The target is a HicB family antitoxin from a type II toxin-antitoxin system of Brachyspira, possibly a single domain of it. Its site spans strands, adjoining loops and a helical face, and the binder is a nanobody.

Target sequence: MNKKFFAYIEYDKETDVYVGYIPSIAGAHTQADTLEELYIKLKEVLDLCLEEMDSDEINTIPEFVKIEEIELV

Starting nanobody: EVQLQASGGGLVQAGGSLRLSCAASGRAASRYTTAWFRQAPGKEREFVTAIDWNGRFTSYTDSVKGRFTISRDNAKNTVYLEMNSLKPEDTAVYYCATSSLGVGVLVAREGLYEYWGQGTQVTVSS

The two are predicted to dock like this:
Amino acid sequence: MNKKFFAYIEYDKETDVYVGYIPSIAGAHTQADTLEELYIKLKEVLDLCLEEMDSDEINTIPEFVKIEEIELV
Amino acid sequence: EVQLQASGGGLVQAGGSLRLSCAASGRAASRYTTAWFRQAPGKEREFVTAIDWNGRFTSYTDSVKGRFTISRDNAKNTVYLEMNSLKPEDTAVYYCATSSLGVGVLVAREGLYEYWGQGTQVTVSS
């Protein structure tokens, strides 16, 4: 069964790149000039992390539920 | 694309302190994972510590925990290594290295790092 992973993606105006990280895996992130390149690199990050994790570590990865917009005003 | 300048090494007595700097230049360098590795004469290069680009994830090899502290100043694109309670066993050339990939548990793998500094010598005498 394939695990689903979600990336949080930001455009960083200071450095003019897209930054993405995978909240369910501590320290998993990358950046790229385009969203297409970012997706490729995020998949590379995922492949590397999962390749080195044993079954116990994989079983502790939190299950995704949802992303919620919270409006204060 | 990214260039690194490691500095701050020197000769110090056991129990002393040093602060190493890894200054980075290049596009989006403030968004890279940075690590310190060291190599003593006749030994393989070993992982010392790493910090992710936003400073939230840090990792230390066991032999330096509690004595070394890694930090970063993204305004200066510089990563620092505060080394305290130095021991002769810490004598080595210290290299900083960076990667555009943050892979958390894999920060100790040399193959992850795309750009390397020239190194700075730290010598700890008895």

Residues are numbered sequentially along each chain, not by an antibody scheme. Every structure and binding outcome here is a computed prediction, not a measurement. Each candidate is compared with the parent, the best design so far.

In the binder's CDR3, Gly102 and Gly104 hydrogen-bond backbone to backbone with target His29 and Gly27, respectively. Do glutamine in place of Gly102 and asparagine in place of Gly104 leave the target bound more firmly? No, less firmly, by prediction. No reliable pose emerges, but added side chains may crowd this close backbone pairing.

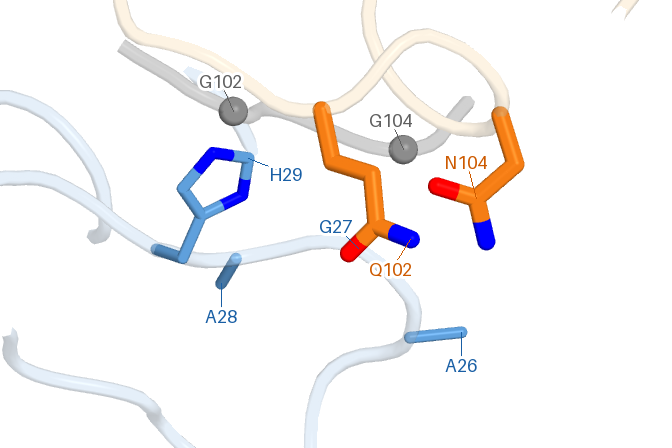
Glutamine 102 and asparagine 104 near target Gly27 and His29, with old side chains gray, new ones orange and target residues blue. These views use one predicted model apiece and draw its polar contacts as dashes; some don't hold up in repeat predictions, and the text doesn't count them.

Binder Phe57 in CDR2 rests on target Ala26 and Gly27, Leu101 on Lys41, Glu44 and Val45, and Leu106 on Leu48 and Glu52. How is recognition altered by valine in place of Phe57, phenylalanine in place of Leu101, serine in place of Gly102 and glutamate in place of Leu106? Predicted recognition worsens. The pose is uncertain, though glutamate could be repelled by target Glu52.

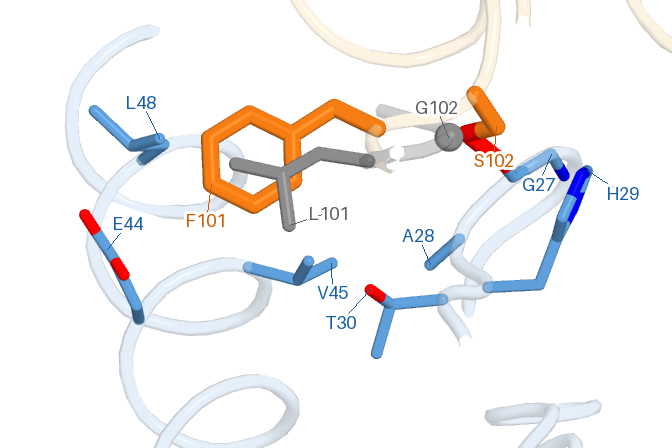
Phenylalanine 101 and serine 102 near target His29, Glu44 and Val45.

In CDR1, binder Arg31 forms salt bridges with target Asp12 and Glu14, and Thr33 hydrogen-bonds to His29; CDR3's Ser100 bonds to Thr30 and Lys41. Is it deleterious to put glutamine in place of Arg31, proline in place of Thr33, asparagine in place of Ser100 and alanine in place of Gly104? Yes, in the prediction. Lost polar contacts may contribute, but no dependable pose confirms this.

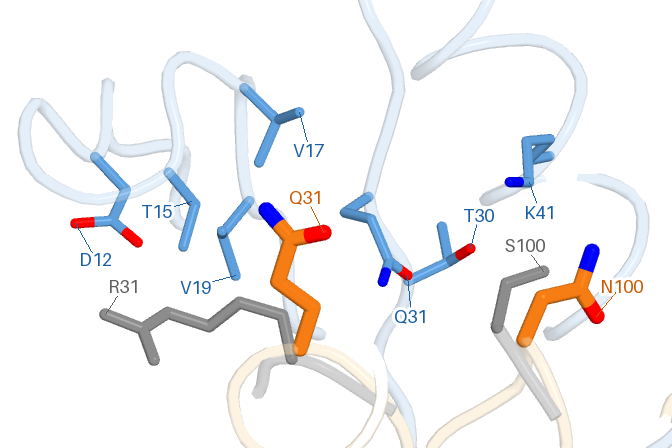
Glutamine 31 and asparagine 100, laid onto the parent's pose, near target Asp12, Thr30 and Lys41.

Binder Ala28 lies against target Val17, and Asp52 grazes His29. How would binding shift with valine in place of Ala28, isoleucine in place of Asp52 and serine in place of Leu101? It is expected to weaken. The placement is unresolved, though serine would probably cover less of the target helix than leucine.

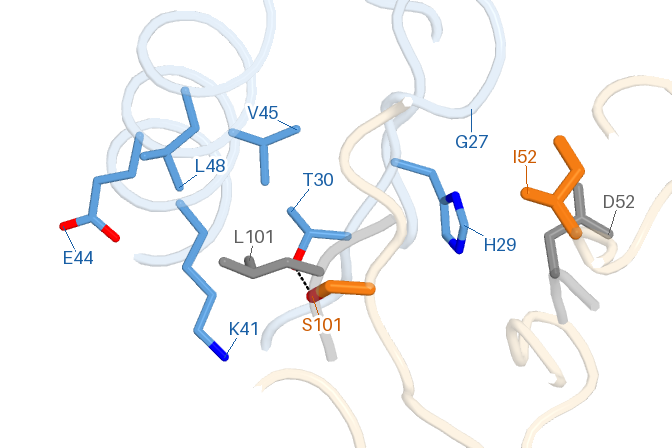
Serine 101 and isoleucine 52 near target His29, Lys41 and Val45.

Binder Val105 only brushes target Ala26, while Ala28, Thr33 and Gly104 meet Val17, His29 and Gly27, respectively. Do glycine in place of Ala28, aspartate in place of Thr33, proline in place of Gly104 and lysine in place of Val105 hurt or help? They help greatly in the prediction, and this candidate becomes the parent. Binder Gly28 bonds through its backbone to target Gln31, Asp33 bonds to and presses on His29, Pro104 rests on Gly27, and Lys105 lies along Glu52 and pairs with Glu57. Lysine plausibly suits this acidic patch and proline may stiffen the loop, but neither is tested alone. Evidently position 104 need not be glycine.

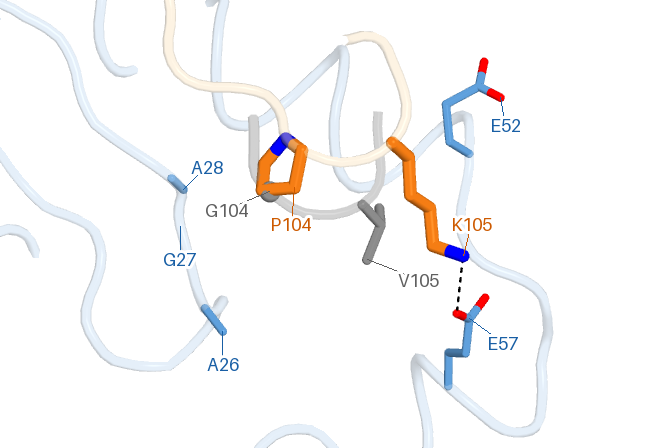
Proline 104 and lysine 105 near target Gly27, Glu52 and Glu57.

Binder Arg27 forms salt bridges with the target's Asp16 and Asp33, Gly28 bonds to Gln31, and Ser100 touches Thr30, Gln31 and Lys41. Is the target held more firmly with glycine in place of Arg27, aspartate in place of Gly28 and glycine in place of Ser100? No, far less firmly, as modelled. No trustworthy pose results; removing a positive charge and adding a negative one probably suits this acidic edge poorly.

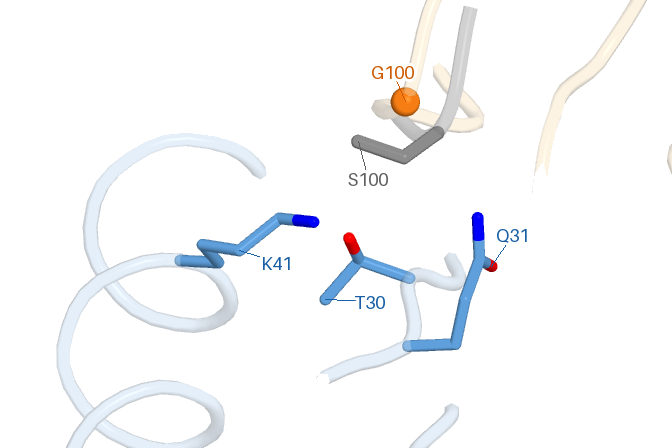
Glycine 100 near target Thr30, Gln31 and Lys41.

Binder Tyr32 leans on target Gln31, while Val107 has no lasting contact. How do aspartate in place of Tyr32 and leucine in place of Val107 alter recognition? Predicted recognition improves, and both are kept. Asp32 hydrogen-bonds to target Gln31, whose amide is a natural partner for a carboxylate. Leu107 stays off the target, though it could contribute indirectly.

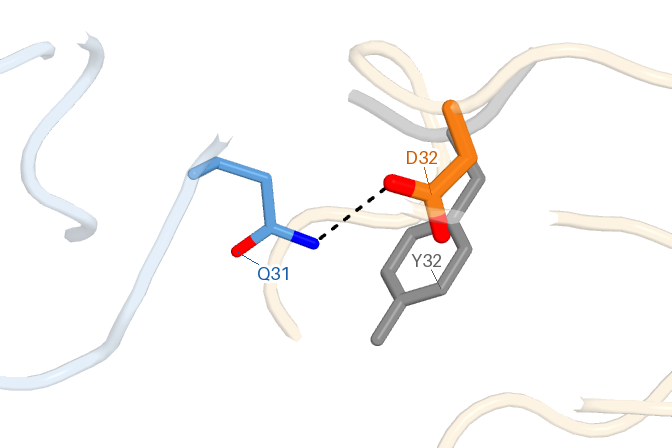
Aspartate 32 beside target Gln31.

Binder Ala108 in CDR3 makes no stable contact with the target. Is serine in place of Ala108 deleterious? No, it is predicted to be about neutral, and the parent stands. Serine finds no partner either, which probably explains the indifference.

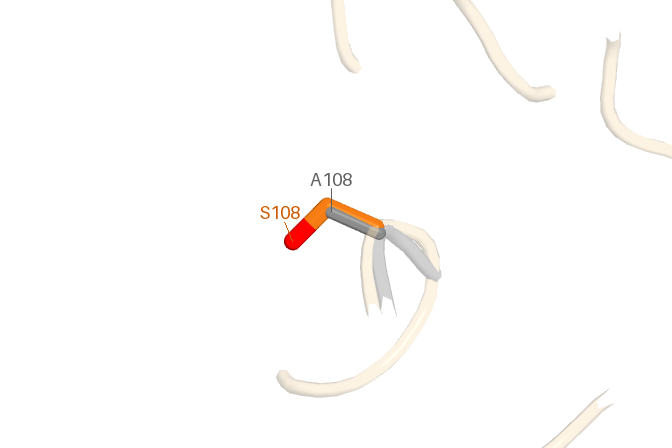
Serine 108, with no target residue close enough to draw.

Binder Arg56 skims target Ala26 and Gly27, while Arg27 still pairs with the target's aspartates, Leu101 covers the helix and Gly102 bonds to His29. How would binding shift with aspartate in place of Arg27, lysine in place of Arg56, tyrosine in place of Leu101 and asparagine in place of Gly102? It is expected to weaken sharply. Without a credible pose, charge reversal at 27 and crowding at 102 are only suspects.

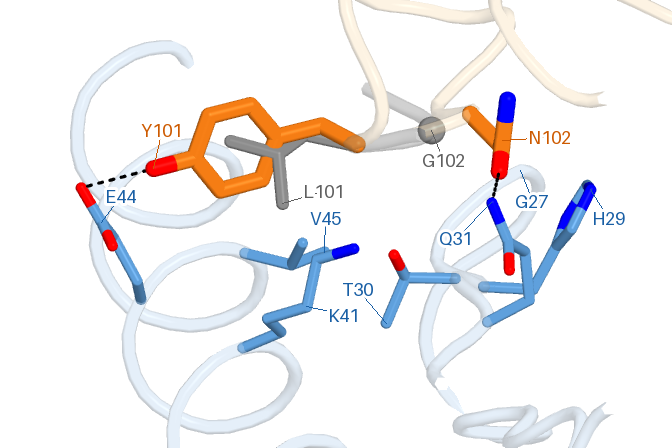
Tyrosine 101 and asparagine 102 near target His29, Lys41 and Glu44.

Binder Asp32 bonds to target Gln31, Trp53 sits on Tyr21 and His29, and Leu106 spans Leu48 and Glu52. Say whether glutamate in place of Asp32, tyrosine in place of Trp53 and valine in place of Leu106 hurt or help. They hurt predicted binding. Glu32 keeps its bond and Tyr53 gains one to target Tyr21, but Val106 falls short of Leu48, and binder Lys105 loses its bond to the Glu52 backbone. Reduced hydrophobic cover may be the cost.

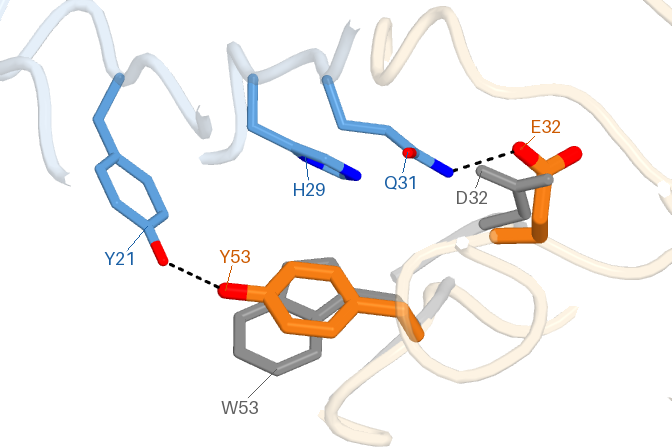
Tyrosine 53 and glutamate 32 near target Tyr21, His29 and Gln31.

Binder Val103 nestles against target Val45, Leu48 and Cys49. Does isoleucine in place of Val103 leave the target bound more firmly? No, the computed hold is weaker. Isoleucine touches the same residues, so the contacts offer no explanation; perhaps the hollow lacks room for another carbon.

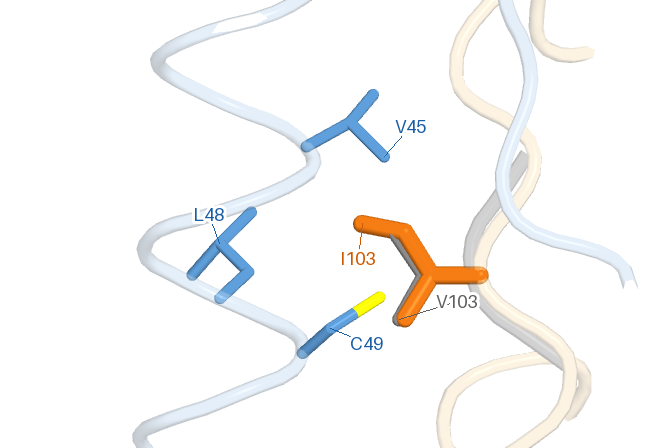
Isoleucine 103 against target Val45, Leu48 and Cys49.

Binder Thr34, Ser99 and Ala108 all lack persistent target contacts. How do valine in place of Thr34, proline in place of Ser99 and serine in place of Ala108 alter recognition? It improves in the prediction, and all three carry forward. None engages the target, yet binder Gly28 gains a backbone bond to target Thr15, Asp32 bonds to His29 and Trp53 reaches Val19, while Arg31 loses its salt bridge to Asp12. Since serine alone was neutral, valine or proline may be shaping the loops.

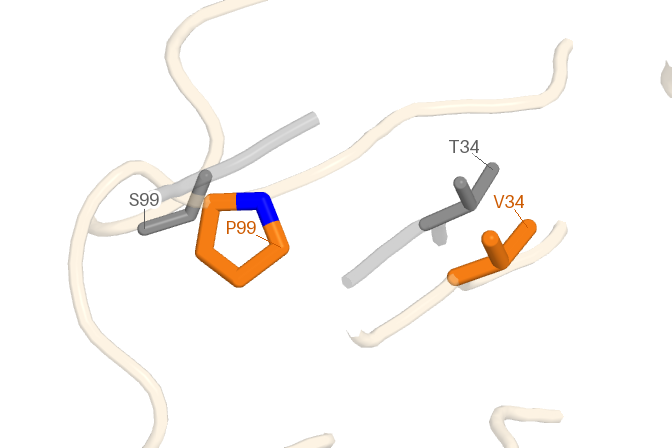
Valine 34 and proline 99, with no target residue close enough to draw.

Binder Ser100 now bonds only to target Thr30, through the backbone. Is arginine in place of Ser100 deleterious? No, it is predicted to be advantageous, and it joins the parent. Arginine keeps that bond and adds a salt bridge to target Glu44, the likely source of the gain.

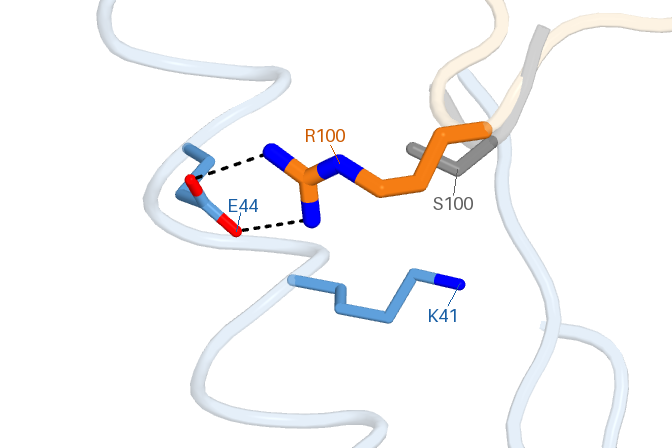
Arginine 100 near target Lys41 and Glu44.

Binder Gly28 makes backbone bonds to target Thr15 and Gln31, and Trp53 covers Val19, Tyr21 and His29. How would binding shift with proline in place of Gly28 and tyrosine in place of Trp53? It is predicted to weaken greatly. Pro28 touches target Asp12, Thr15 and Val17 but loses both bonds, perhaps partly because proline has no amide hydrogen. Tyr53 trades Val19 for Gly27, so either mutation could be responsible.

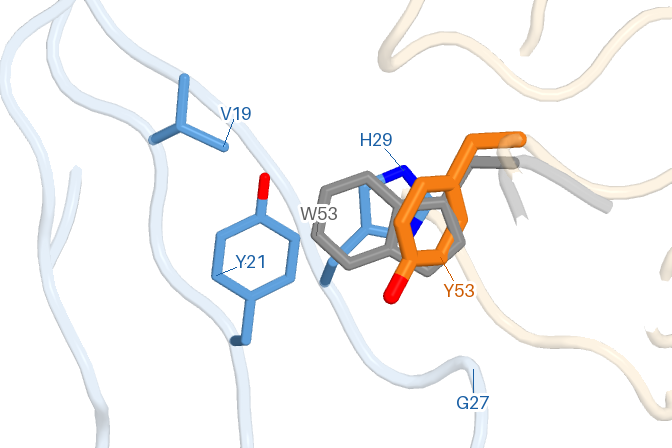
Tyrosine 53 near target Val19, Tyr21, Gly27 and His29.

Binder Gly26 grazes target Thr15 and Arg56 rests on Ala26, with Trp53 on the strands and Leu101 on the helix. Do glutamine in place of Gly26, tyrosine in place of Trp53, methionine in place of Arg56 and tyrosine in place of Leu101 hurt or help? They hurt predicted binding badly. Gln26 and Met56 hardly engage, and Tyr53 again misses target Val19. Tyr101 adds contact with target Leu48 and a bond to Glu44, but binder Val103 loses target Val45, suggesting that the ring displaces its neighbour.

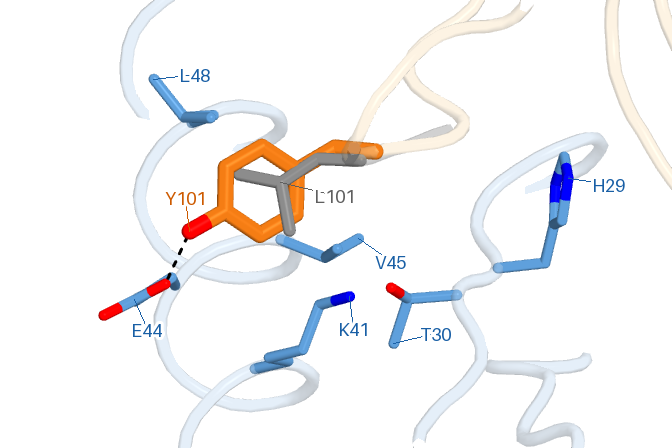
Tyrosine 101 near target Lys41, Glu44, Val45 and Leu48.

Binder Arg56 and Phe57 lie on target Ala26, while Asp52 brushes Gly27 and Arg109 brushes Glu52. Is the target held more firmly with arginine in place of Asp52, serine in place of Arg56, leucine in place of Phe57 and lysine in place of Arg109? No, far less firmly, by prediction. Arg52 remains marginal, the other three make no lasting contact, and binder Trp53 slips off target Val19 and Tyr21. CDR2 appears to lose its seating.

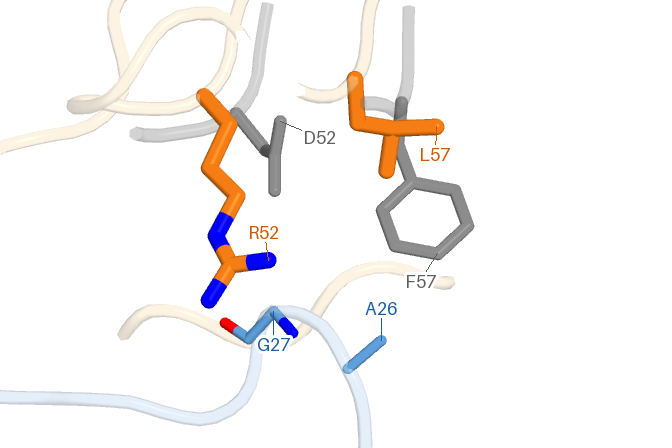
Leucine 57 and arginine 52 near target Ala26 and Gly27.

The best design is therefore the candidate that introduced Arg100. It has a confidently modelled interface and is predicted to bind far better than the start.

Its sequence: EVQLQASGGGLVQAGGSLRLSCAASGRGASRDDVAWFRQAPGKEREFVTAIDWNGRFTSYTDSVKGRFTISRDNAKNTVYLEMNSLKPEDTAVYYCATPRLGVPKLLSREGLYEYWGQGTQVTVSS

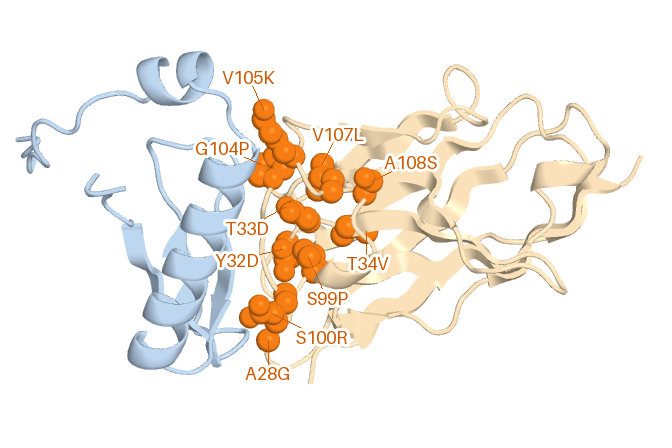
The final complex, with the target pale blue, the binder pale orange and side chains that differ from the start as orange spheres.

The predictions favor a CDR3 that pairs Gly102 with the backbone of target His29, rests Pro104 on Gly27, and covers the helical patch around Val45, Leu48 and Cys49 with aliphatic Leu101, Val103 and Leu106. Long positive side chains at binder positions 100 and 105 meet target Glu44 and Glu57. In CDR2 they favor large side chains, with Trp53 over target Val19, Tyr21 and His29, and Arg56 and Phe57 on Ala26. In CDR1 they favor Gly28 for backbone bonding and a short carboxylate at 32 near target His29 and Gln31.

They disfavor isoleucine at binder position 103. Less certainly, since these mutations come in groups, they argue against a side chain at 102, tyrosine at 53, a ring at 101, shortening Leu106, proline at 28, and negative charge at 27 or 28 beside the target's aspartates.